Researcher: The target is a valyl-tRNA synthetase tRNA-binding arm domain-containing protein from Ramlibacter, possibly just one domain of it: MSQVPSHPAIEQARSKTDQVQRDLEVASAELGLTHGALERELPPDVKQGDVAWALHQNKVLERKVQQAAEELEEVTELLEQVKGDGA

The starting design is a 92-residue minibinder: SSKRRRRKLRRLIRKSKRLFRKAKRKARRKKSSSRTRRLLRIIANAISALEDVLEAAEDADGEISEEVLEAAEEAGEVLIEILISLIVILSA

A model of the two together, with the target as the first chain:
Amino acid sequence: MSQVPSHPAIEQARSKTDQVQRDLEVASAELGLTHGALERELPPDVKQGDVAWALHQNKVLERKVQQAAEELEEVTELLEQVKGDGA
Amino acid sequence: SSKRRRRKLRRLIRKSKRLFRKAKRKARRKKSSSRTRRLLRIIANAISALEDVLEAAEDADGEISEEVLEAAEEAGEVLIEILISLIVILSA
Repeated sequence: MSQVPSHPAIEQARSKTDQVQRDLEVASAELGLTHGALERELPPDVKQGDVAWALHQNKVLERKVQQAAEELEEVTELLEQVKGDGA
Repeated sequence: SSKRRRRKLRRLIRKSKRLFRKAKRKARRKKSSSRTRRLLRIIANAISALEDVLEAAEDADGEISEEVLEAAEEAGEVLIEILISLIVILSA
């Protein structure tokens, strides 16, 4: 029950980074599902030229969004360690 | 040093905001998909989250490690890459 409240700015940052990393994970998953559906539904001859470029760009975007989610998750975890130190 | 890292994070945030405004303008002109607009909203919130980390480092001086600031800088660099990628996609 007893708690040492973290500095309000630390808790604000922790809460915000936590929410955003979760939203980025959802966004990355949606990009992955879209890519997989198009890969499965489009014939091989259609997946050339401009369509291949677009599929590649979607995959690159998916990977970068996932990486941002992971970096913000690390920020969240580090801020939780400050909170949990019981200063 | 913590002061140097805070200064770098601030510069990354400002760059992210400039790129975000450019991406938003292009998304409006293209009448981009709801998924693109939602991703842009999440990126705006991510930039705001980095602002909150910077504010915490300034307000709670000594309680925020340089490791936190380094992770925030890495996140900011990736957000910039995302925004550049979105601008390229929205310009095609």

Where do they meet?

Modeller: The binder's second and third helices lie along a helical target surface, where hydrophobic residues such as Leu24, Leu61 and Leu72 sit among polar ones such as Lys16, Glu30 and Lys64. All structures and binding effects here are computed, not measured.

Researcher: Substitutions are numbered on the binder, and each mutant is made from, and compared with, the best design so far. What about p.Glu63Pro, where a loop glutamate rests against target Ile10?

Modeller: Predicted affinity decreases, and the mutant has no reliable placement. Losing the charge or stiffening the loop could be responsible.

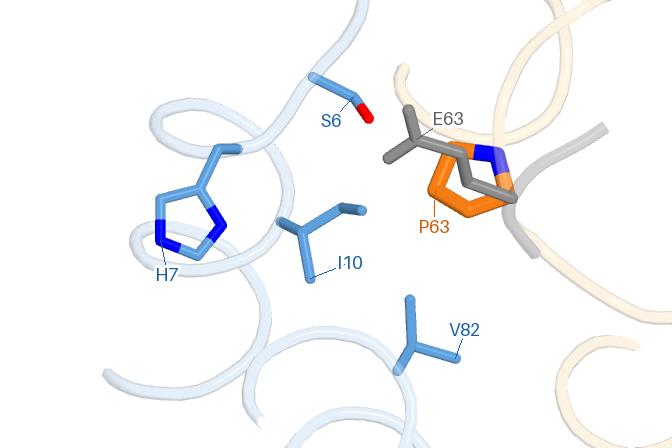
The p.Glu63Pro site near target His7 and Ile10, with the old side chain gray, the new one orange and target residues blue. These views use one predicted model apiece and draw its polar contacts as dashes; the text counts only contacts that most of the models share.

Researcher: Ile42, in helix 2, contacts target Asp23 and Leu24. What does p.Ile42Met do?

Modeller: It is expected to reduce affinity. The binding mode becomes uncertain, so I can only infer that compact, branched isoleucine fits better than flexible methionine.

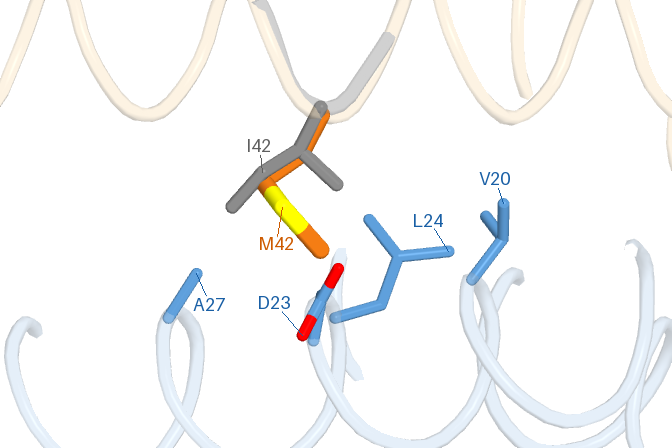
The p.Ile42Met mutant overlaid on the earlier pose, by target Asp23 and Leu24.

Researcher: And p.Ala71Leu/p.Ala72Arg in helix 3? Ala71 meets target Glu74, and Ala72 grazes target Val75.

Modeller: Predicted affinity decreases sharply, with no dependable pose. Either larger side chain might crowd the interface.

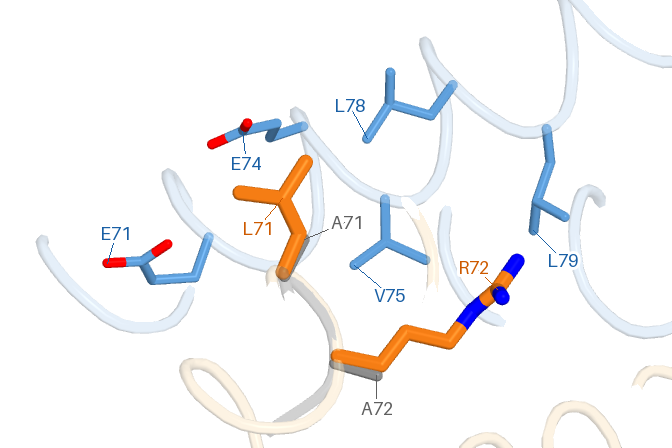
The p.Ala71Leu/p.Ala72Arg mutant overlaid on the earlier pose, by target Glu74 and Val75.

Researcher: Take p.Arg38Lys/p.Glu67Asp. Arg38 forms a salt bridge with target Glu30, while Glu67 touches target Leu78 near the like-charged target Glu74.

Modeller: Predicted affinity hardly changes. Lysine keeps the bridge, aspartate scarcely reaches Leu78, and binder Ser48 loses its hydrogen bond to target Lys16. Either positive side chain seems workable at 38.

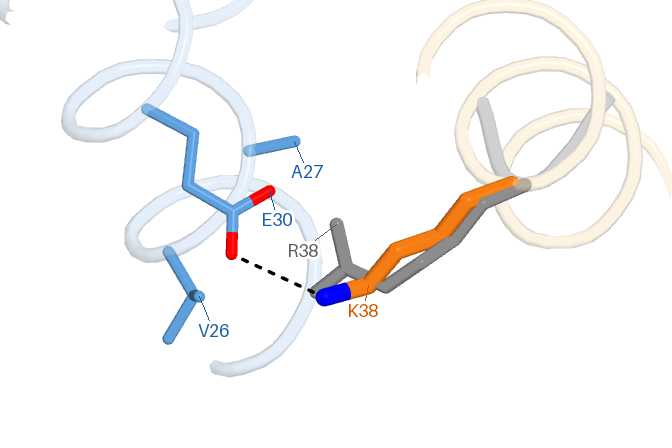
The p.Arg38Lys site with target Ala27 and Glu30.

Researcher: What happens with p.Glu63Val, at the loop position against target Ile10?

Modeller: This is expected to reduce affinity, and the placement is unreliable. Valine also removes the charge, so proline's rigidity may not be the whole explanation.

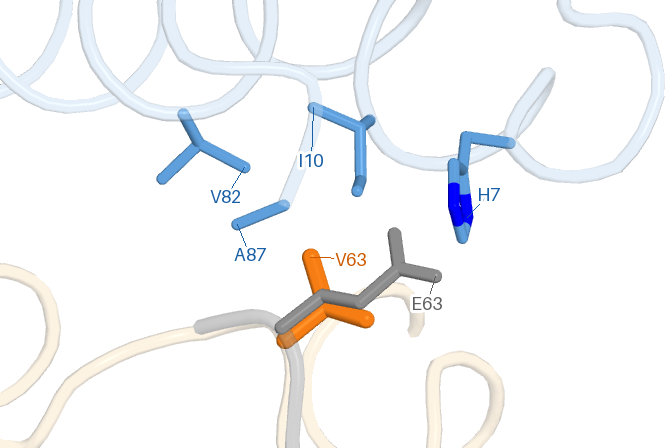
The p.Glu63Val site with target His7 and Ile10.

Researcher: Ser85, in helix 3, hydrogen-bonds to target Lys64. How does p.Ser85Gln fare?

Modeller: Predicted affinity increases, making this the best design so far. Glutamine gives up Lys64 but hydrogen-bonds to both backbone and side chain of target Gln57, and lies against Val60 and Leu61. Its length probably lets it combine polar bonds with hydrophobic contact.

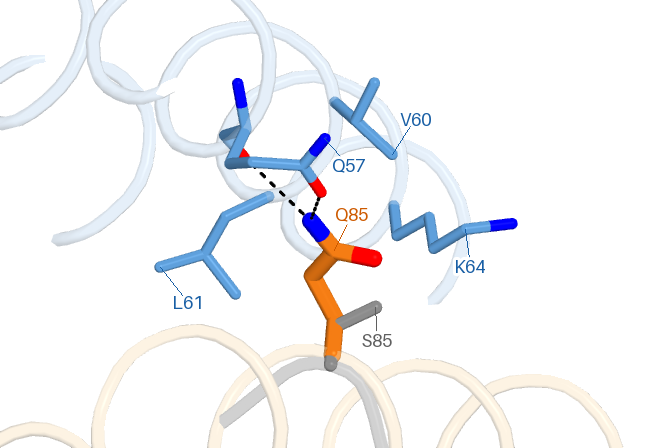
The p.Ser85Gln site with target Gln57, Val60, Leu61 and Lys64.

Researcher: Ala46, in helix 2, just brushes target Val20 and Leu72. What about p.Ala46Phe?

Modeller: It is expected to reduce affinity greatly, and no convincing pose emerges. The neighbours are hydrophobic, but this particular design may not accommodate the ring.

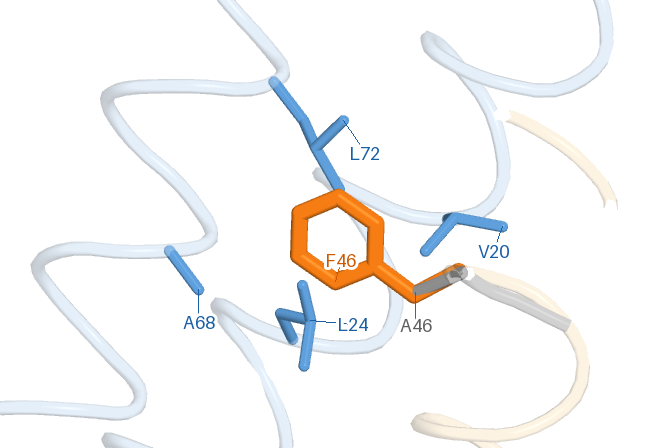
The p.Ala46Phe mutant overlaid on the earlier pose, by target Val20 and Leu72.

Researcher: Consider p.Arg35Asp/p.Ala56Lys, both in helix 2. Arg35 hydrogen-bonds to target Thr34, and Ala56 sits against target Ala9 and Ile10.

Modeller: Predicted affinity is similar, but the binder sits differently. Asp35 meets target Leu78 and Gln81 near the like-charged Asp85, while Lys56 bonds to target Asn58 and touches Leu61. That says little about their fit in the original pose, and neither is kept.

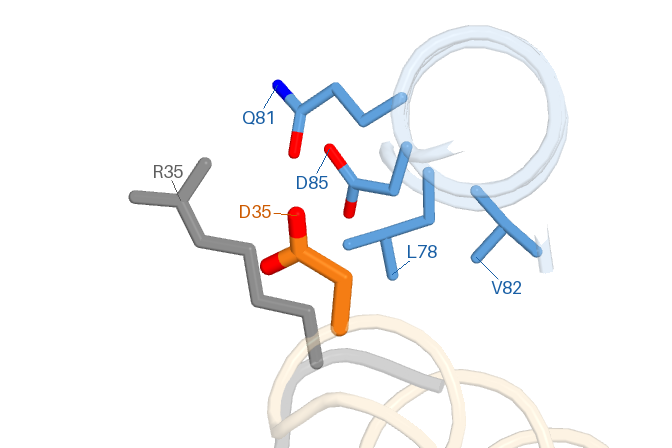
The p.Arg35Asp site, with the old binder overlaid on the new pose, by target Leu78, Gln81 and Asp85.

Researcher: And p.Arg35Gln, replacing that same partner of target Thr34?

Modeller: It is expected to enhance affinity and is carried forward. Glutamine bonds to Thr34 too, so the contacts don't explain the gain.

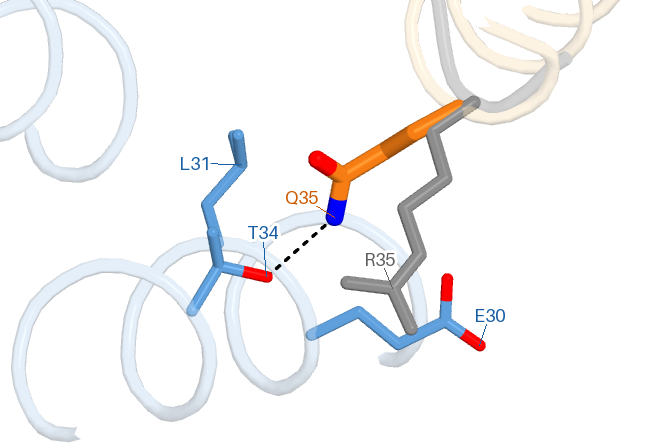
The p.Arg35Gln site with target Glu30 and Thr34.

Researcher: What of p.Ala49Lys/p.Ala72Gly? Ala49 nestles against target Lys16 and Thr17, and Ala72 lightly touches target Val75.

Modeller: Predicted affinity decreases steeply, leaving the pose uncertain. Lysine could crowd and repel Lys16, or glycine could weaken helix 3.

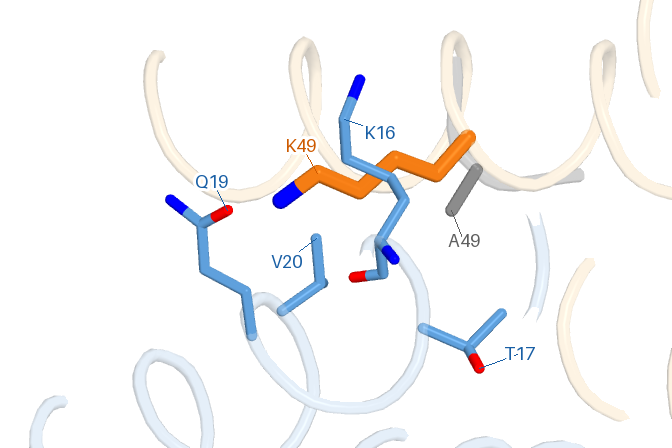
The p.Ala49Lys site overlaid on the earlier pose, by target Lys16 and Thr17.

Researcher: In p.Gln35Tyr/p.Asp52Tyr, the old residues are Gln35, bonded to target Thr34, and Asp52, against target Gln12 and Ala13. What follows?

Modeller: A large decrease in predicted affinity. Tyr35 trades Thr34 for a backbone bond to target Ala27 and contact with Glu30 and Leu31. Tyr52 meets target Ala13 and Lys16, and binder Glu63 leaves target Ile10. The rings may disturb the fit, though neither can be singled out.

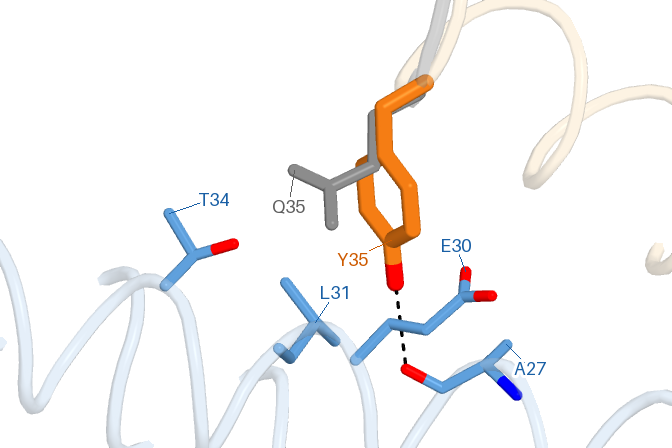
The p.Gln35Tyr site with target Ala27, Glu30, Leu31 and Thr34.

Researcher: How about p.Val68Met/p.Glu74Leu in helix 3? Val68 contacts target Leu78 and Leu79, and binder Glu74 lies near the like charges of target Glu71 and Glu74.

Modeller: The pair is expected to reduce affinity markedly, with no trustworthy placement. Any relief from repulsion may be outweighed by methionine fitting poorly or leucine facing acidic groups.

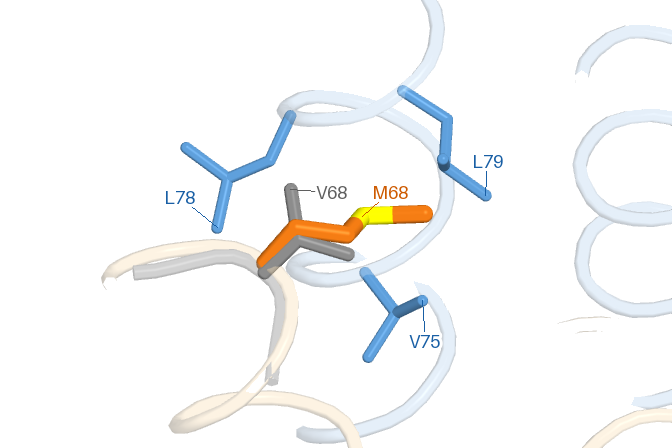
The p.Val68Met site overlaid on the earlier pose, by target Leu78 and Leu79.

Researcher: Asp59, in helix 2, skims target His7 and Ala9. Does p.Asp59Glu matter?

Modeller: Predicted affinity stays about level, so it is set aside. Glutamate reaches Ala9, while binder Gln35 loses its bond to target Thr34, and these may offset each other.

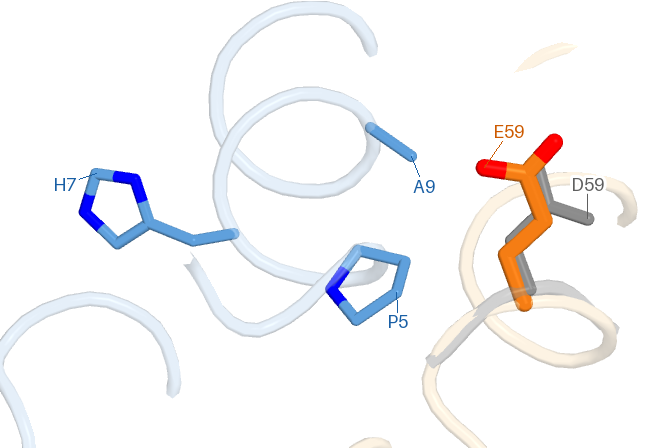
The p.Asp59Glu site with target His7 and Ala9.

Researcher: And p.Ala46Phe/p.Ala92Leu? Ala46 is in slight contact with target Val20 and Leu72, and the terminal Ala92 touches target Trp53.

Modeller: Together they are expected to enhance affinity, and both are kept. Phe46 settles among target Val20, Leu24, Ala68 and Leu72, while Leu92 covers Trp53 and Ala54. Binder Asn45 gains contact with target Lys16, though binder Leu39 and Leu86 lose target Val65 and Leu61, respectively. Hydrophobic burial plausibly helps, but Phe46 fared badly without Gln35 and Leu92, so its effect seems to depend on context.

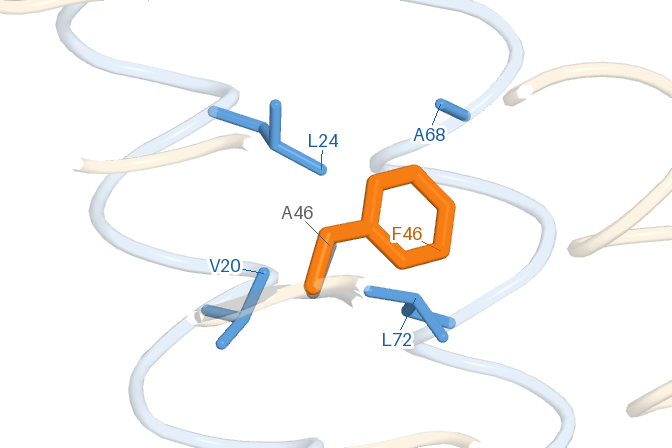
The p.Ala46Phe site with target Val20, Leu24, Ala68 and Leu72.

Researcher: Take p.Val78Thr/p.Ile89Val in helix 3. Val78 touches target Gln67 and Ala68, and Ile89 touches target Gln57, Asn58 and Leu61.

Modeller: Predicted affinity increases, giving a new best design so far. Thr78 keeps valine's contacts and adds hydrogen bonds to target Gln67 and Glu71. Val89 and binder Leu39 both lose target Leu61, while binder Val88 gains target Gln57. A hydroxyl within a valine-like shape may suit these polar neighbours, but the substitutions share the credit.

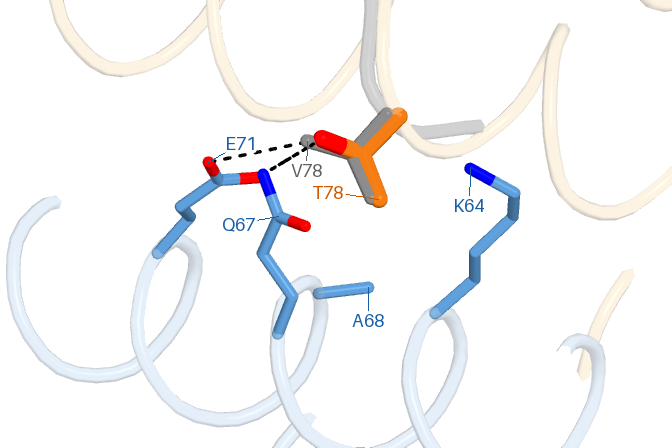
The p.Val78Thr site with target Gln67, Ala68 and Glu71.

Researcher: What about p.Glu67Ala/p.Glu74Lys? Glu67 rests on target Leu78, and binder Glu74 still faces target Glu71 and Glu74.

Modeller: Little change in affinity is expected, and neither is kept. Ala67 and Lys74 only graze Leu78 and Glu71, respectively, and binder Glu63 loses target Ile10. No salt bridge forms, which may be why reversing the charge brings no net gain.

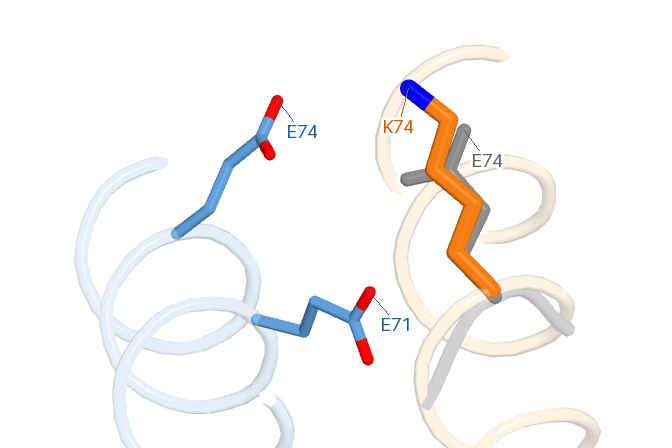
The p.Glu74Lys site with target Glu71 and Glu74.

Researcher: And p.Glu63Phe, in the loop beside target Ile10?

Modeller: Predicted affinity decreases substantially. The pose changes, putting phenylalanine against target Leu38 and Ala54. A nonpolar residue here may unsettle the original arrangement, consistent with proline and valine.

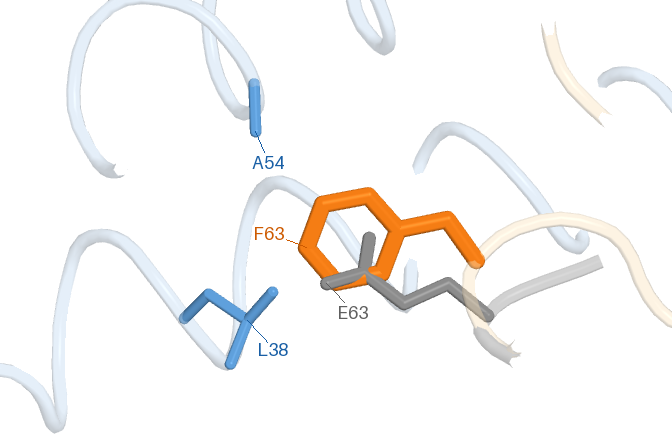
The p.Glu63Phe site, with the old binder overlaid on the new pose, by target Leu38 and Ala54.

Researcher: Glu81, in helix 3, lies along target Lys64 and forms a salt bridge with it. What does p.Glu81Gln do?

Modeller: It leaves predicted affinity essentially unchanged and isn't adopted. Glutamine keeps the contact and makes a hydrogen bond, suggesting that the charge is dispensable.

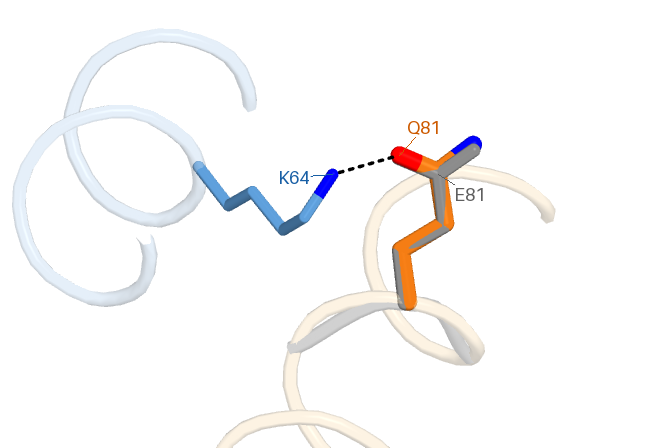
The p.Glu81Gln site with target Lys64.

Researcher: How does p.Phe46Pro/p.Ile82Met fare? Phe46 contacts target Val20, Leu24, Ala68 and Leu72, and Ile82 contacts target Lys64 and Val65.

Modeller: It is expected to reduce affinity severely. Pro46 retains only Val20 and Leu24, and Met82 keeps isoleucine's partners. Binder Ala49 and Ala75 gain target Val20 and Glu71, respectively. Proline probably distorts helix 2 and leaves the patch underfilled, although methionine may contribute.

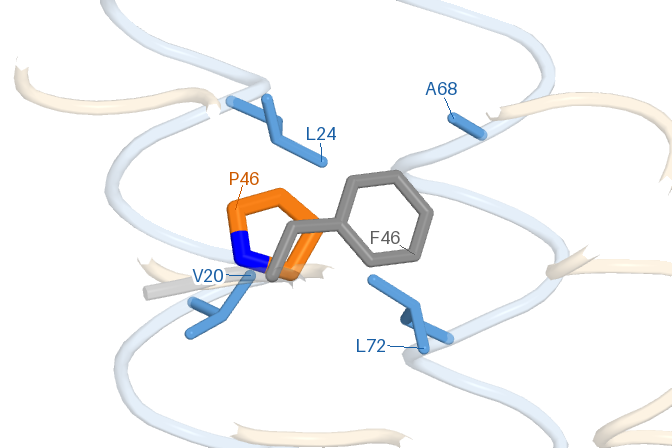
The p.Phe46Pro site with target Val20, Leu24, Ala68 and Leu72.

Researcher: Which design is best overall?

Modeller: The one carrying p.Arg35Gln/p.Ala46Phe/p.Val78Thr/p.Ser85Gln/p.Ile89Val/p.Ala92Leu. Its predicted affinity is far above the starting design's, and its interface is modelled with confidence. Its sequence is: SSKRRRRKLRRLIRKSKRLFRKAKRKARRKKSSSQTRRLLRIIANFISALEDVLEAAEDADGEISEEVLEAAEEAGETLIEILIQLIVVLSL

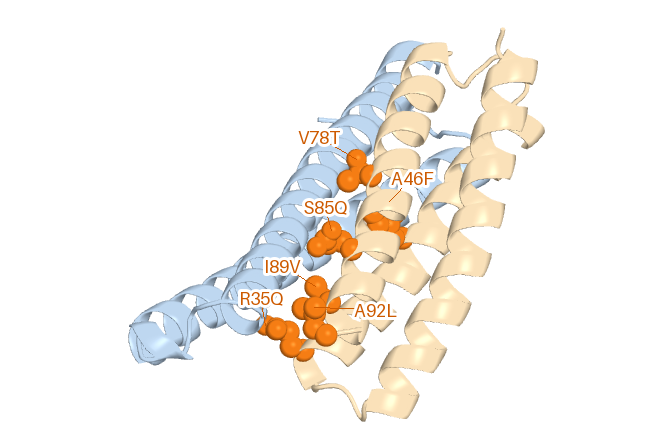
The final complex, with the target pale blue, the binder pale orange and side chains that differ from the start as orange spheres.

Researcher: What does this target want from a binder?

Modeller: The predictions favor a hydrophobic centre with polar anchors around it. Binder Ile42 covers target Leu24, and Phe46 fills the patch from target Val20 to Leu72, though it is favorable only in a design that also has Gln35 and Leu92. Binder Val68 and Ile82 supply further branched, hydrophobic contacts.

The favored polar residues are Gln85 against target Gln57, Gln35 against target Thr34 and, alongside Val89, Thr78 between target Gln67 and Glu71. Position 38 takes arginine or lysine opposite target Glu30, and 81 takes glutamate or glutamine beside target Lys64.

The predictions argue against nonpolar replacements for binder Glu63 and against methionine at 42. With less certainty, since these come in pairs, they disfavor enlarging binder Ala49 or Ala71, changing Ala72, and placing tyrosine at 35 and 52, methionine at 68, leucine at 74 or proline within helix 2.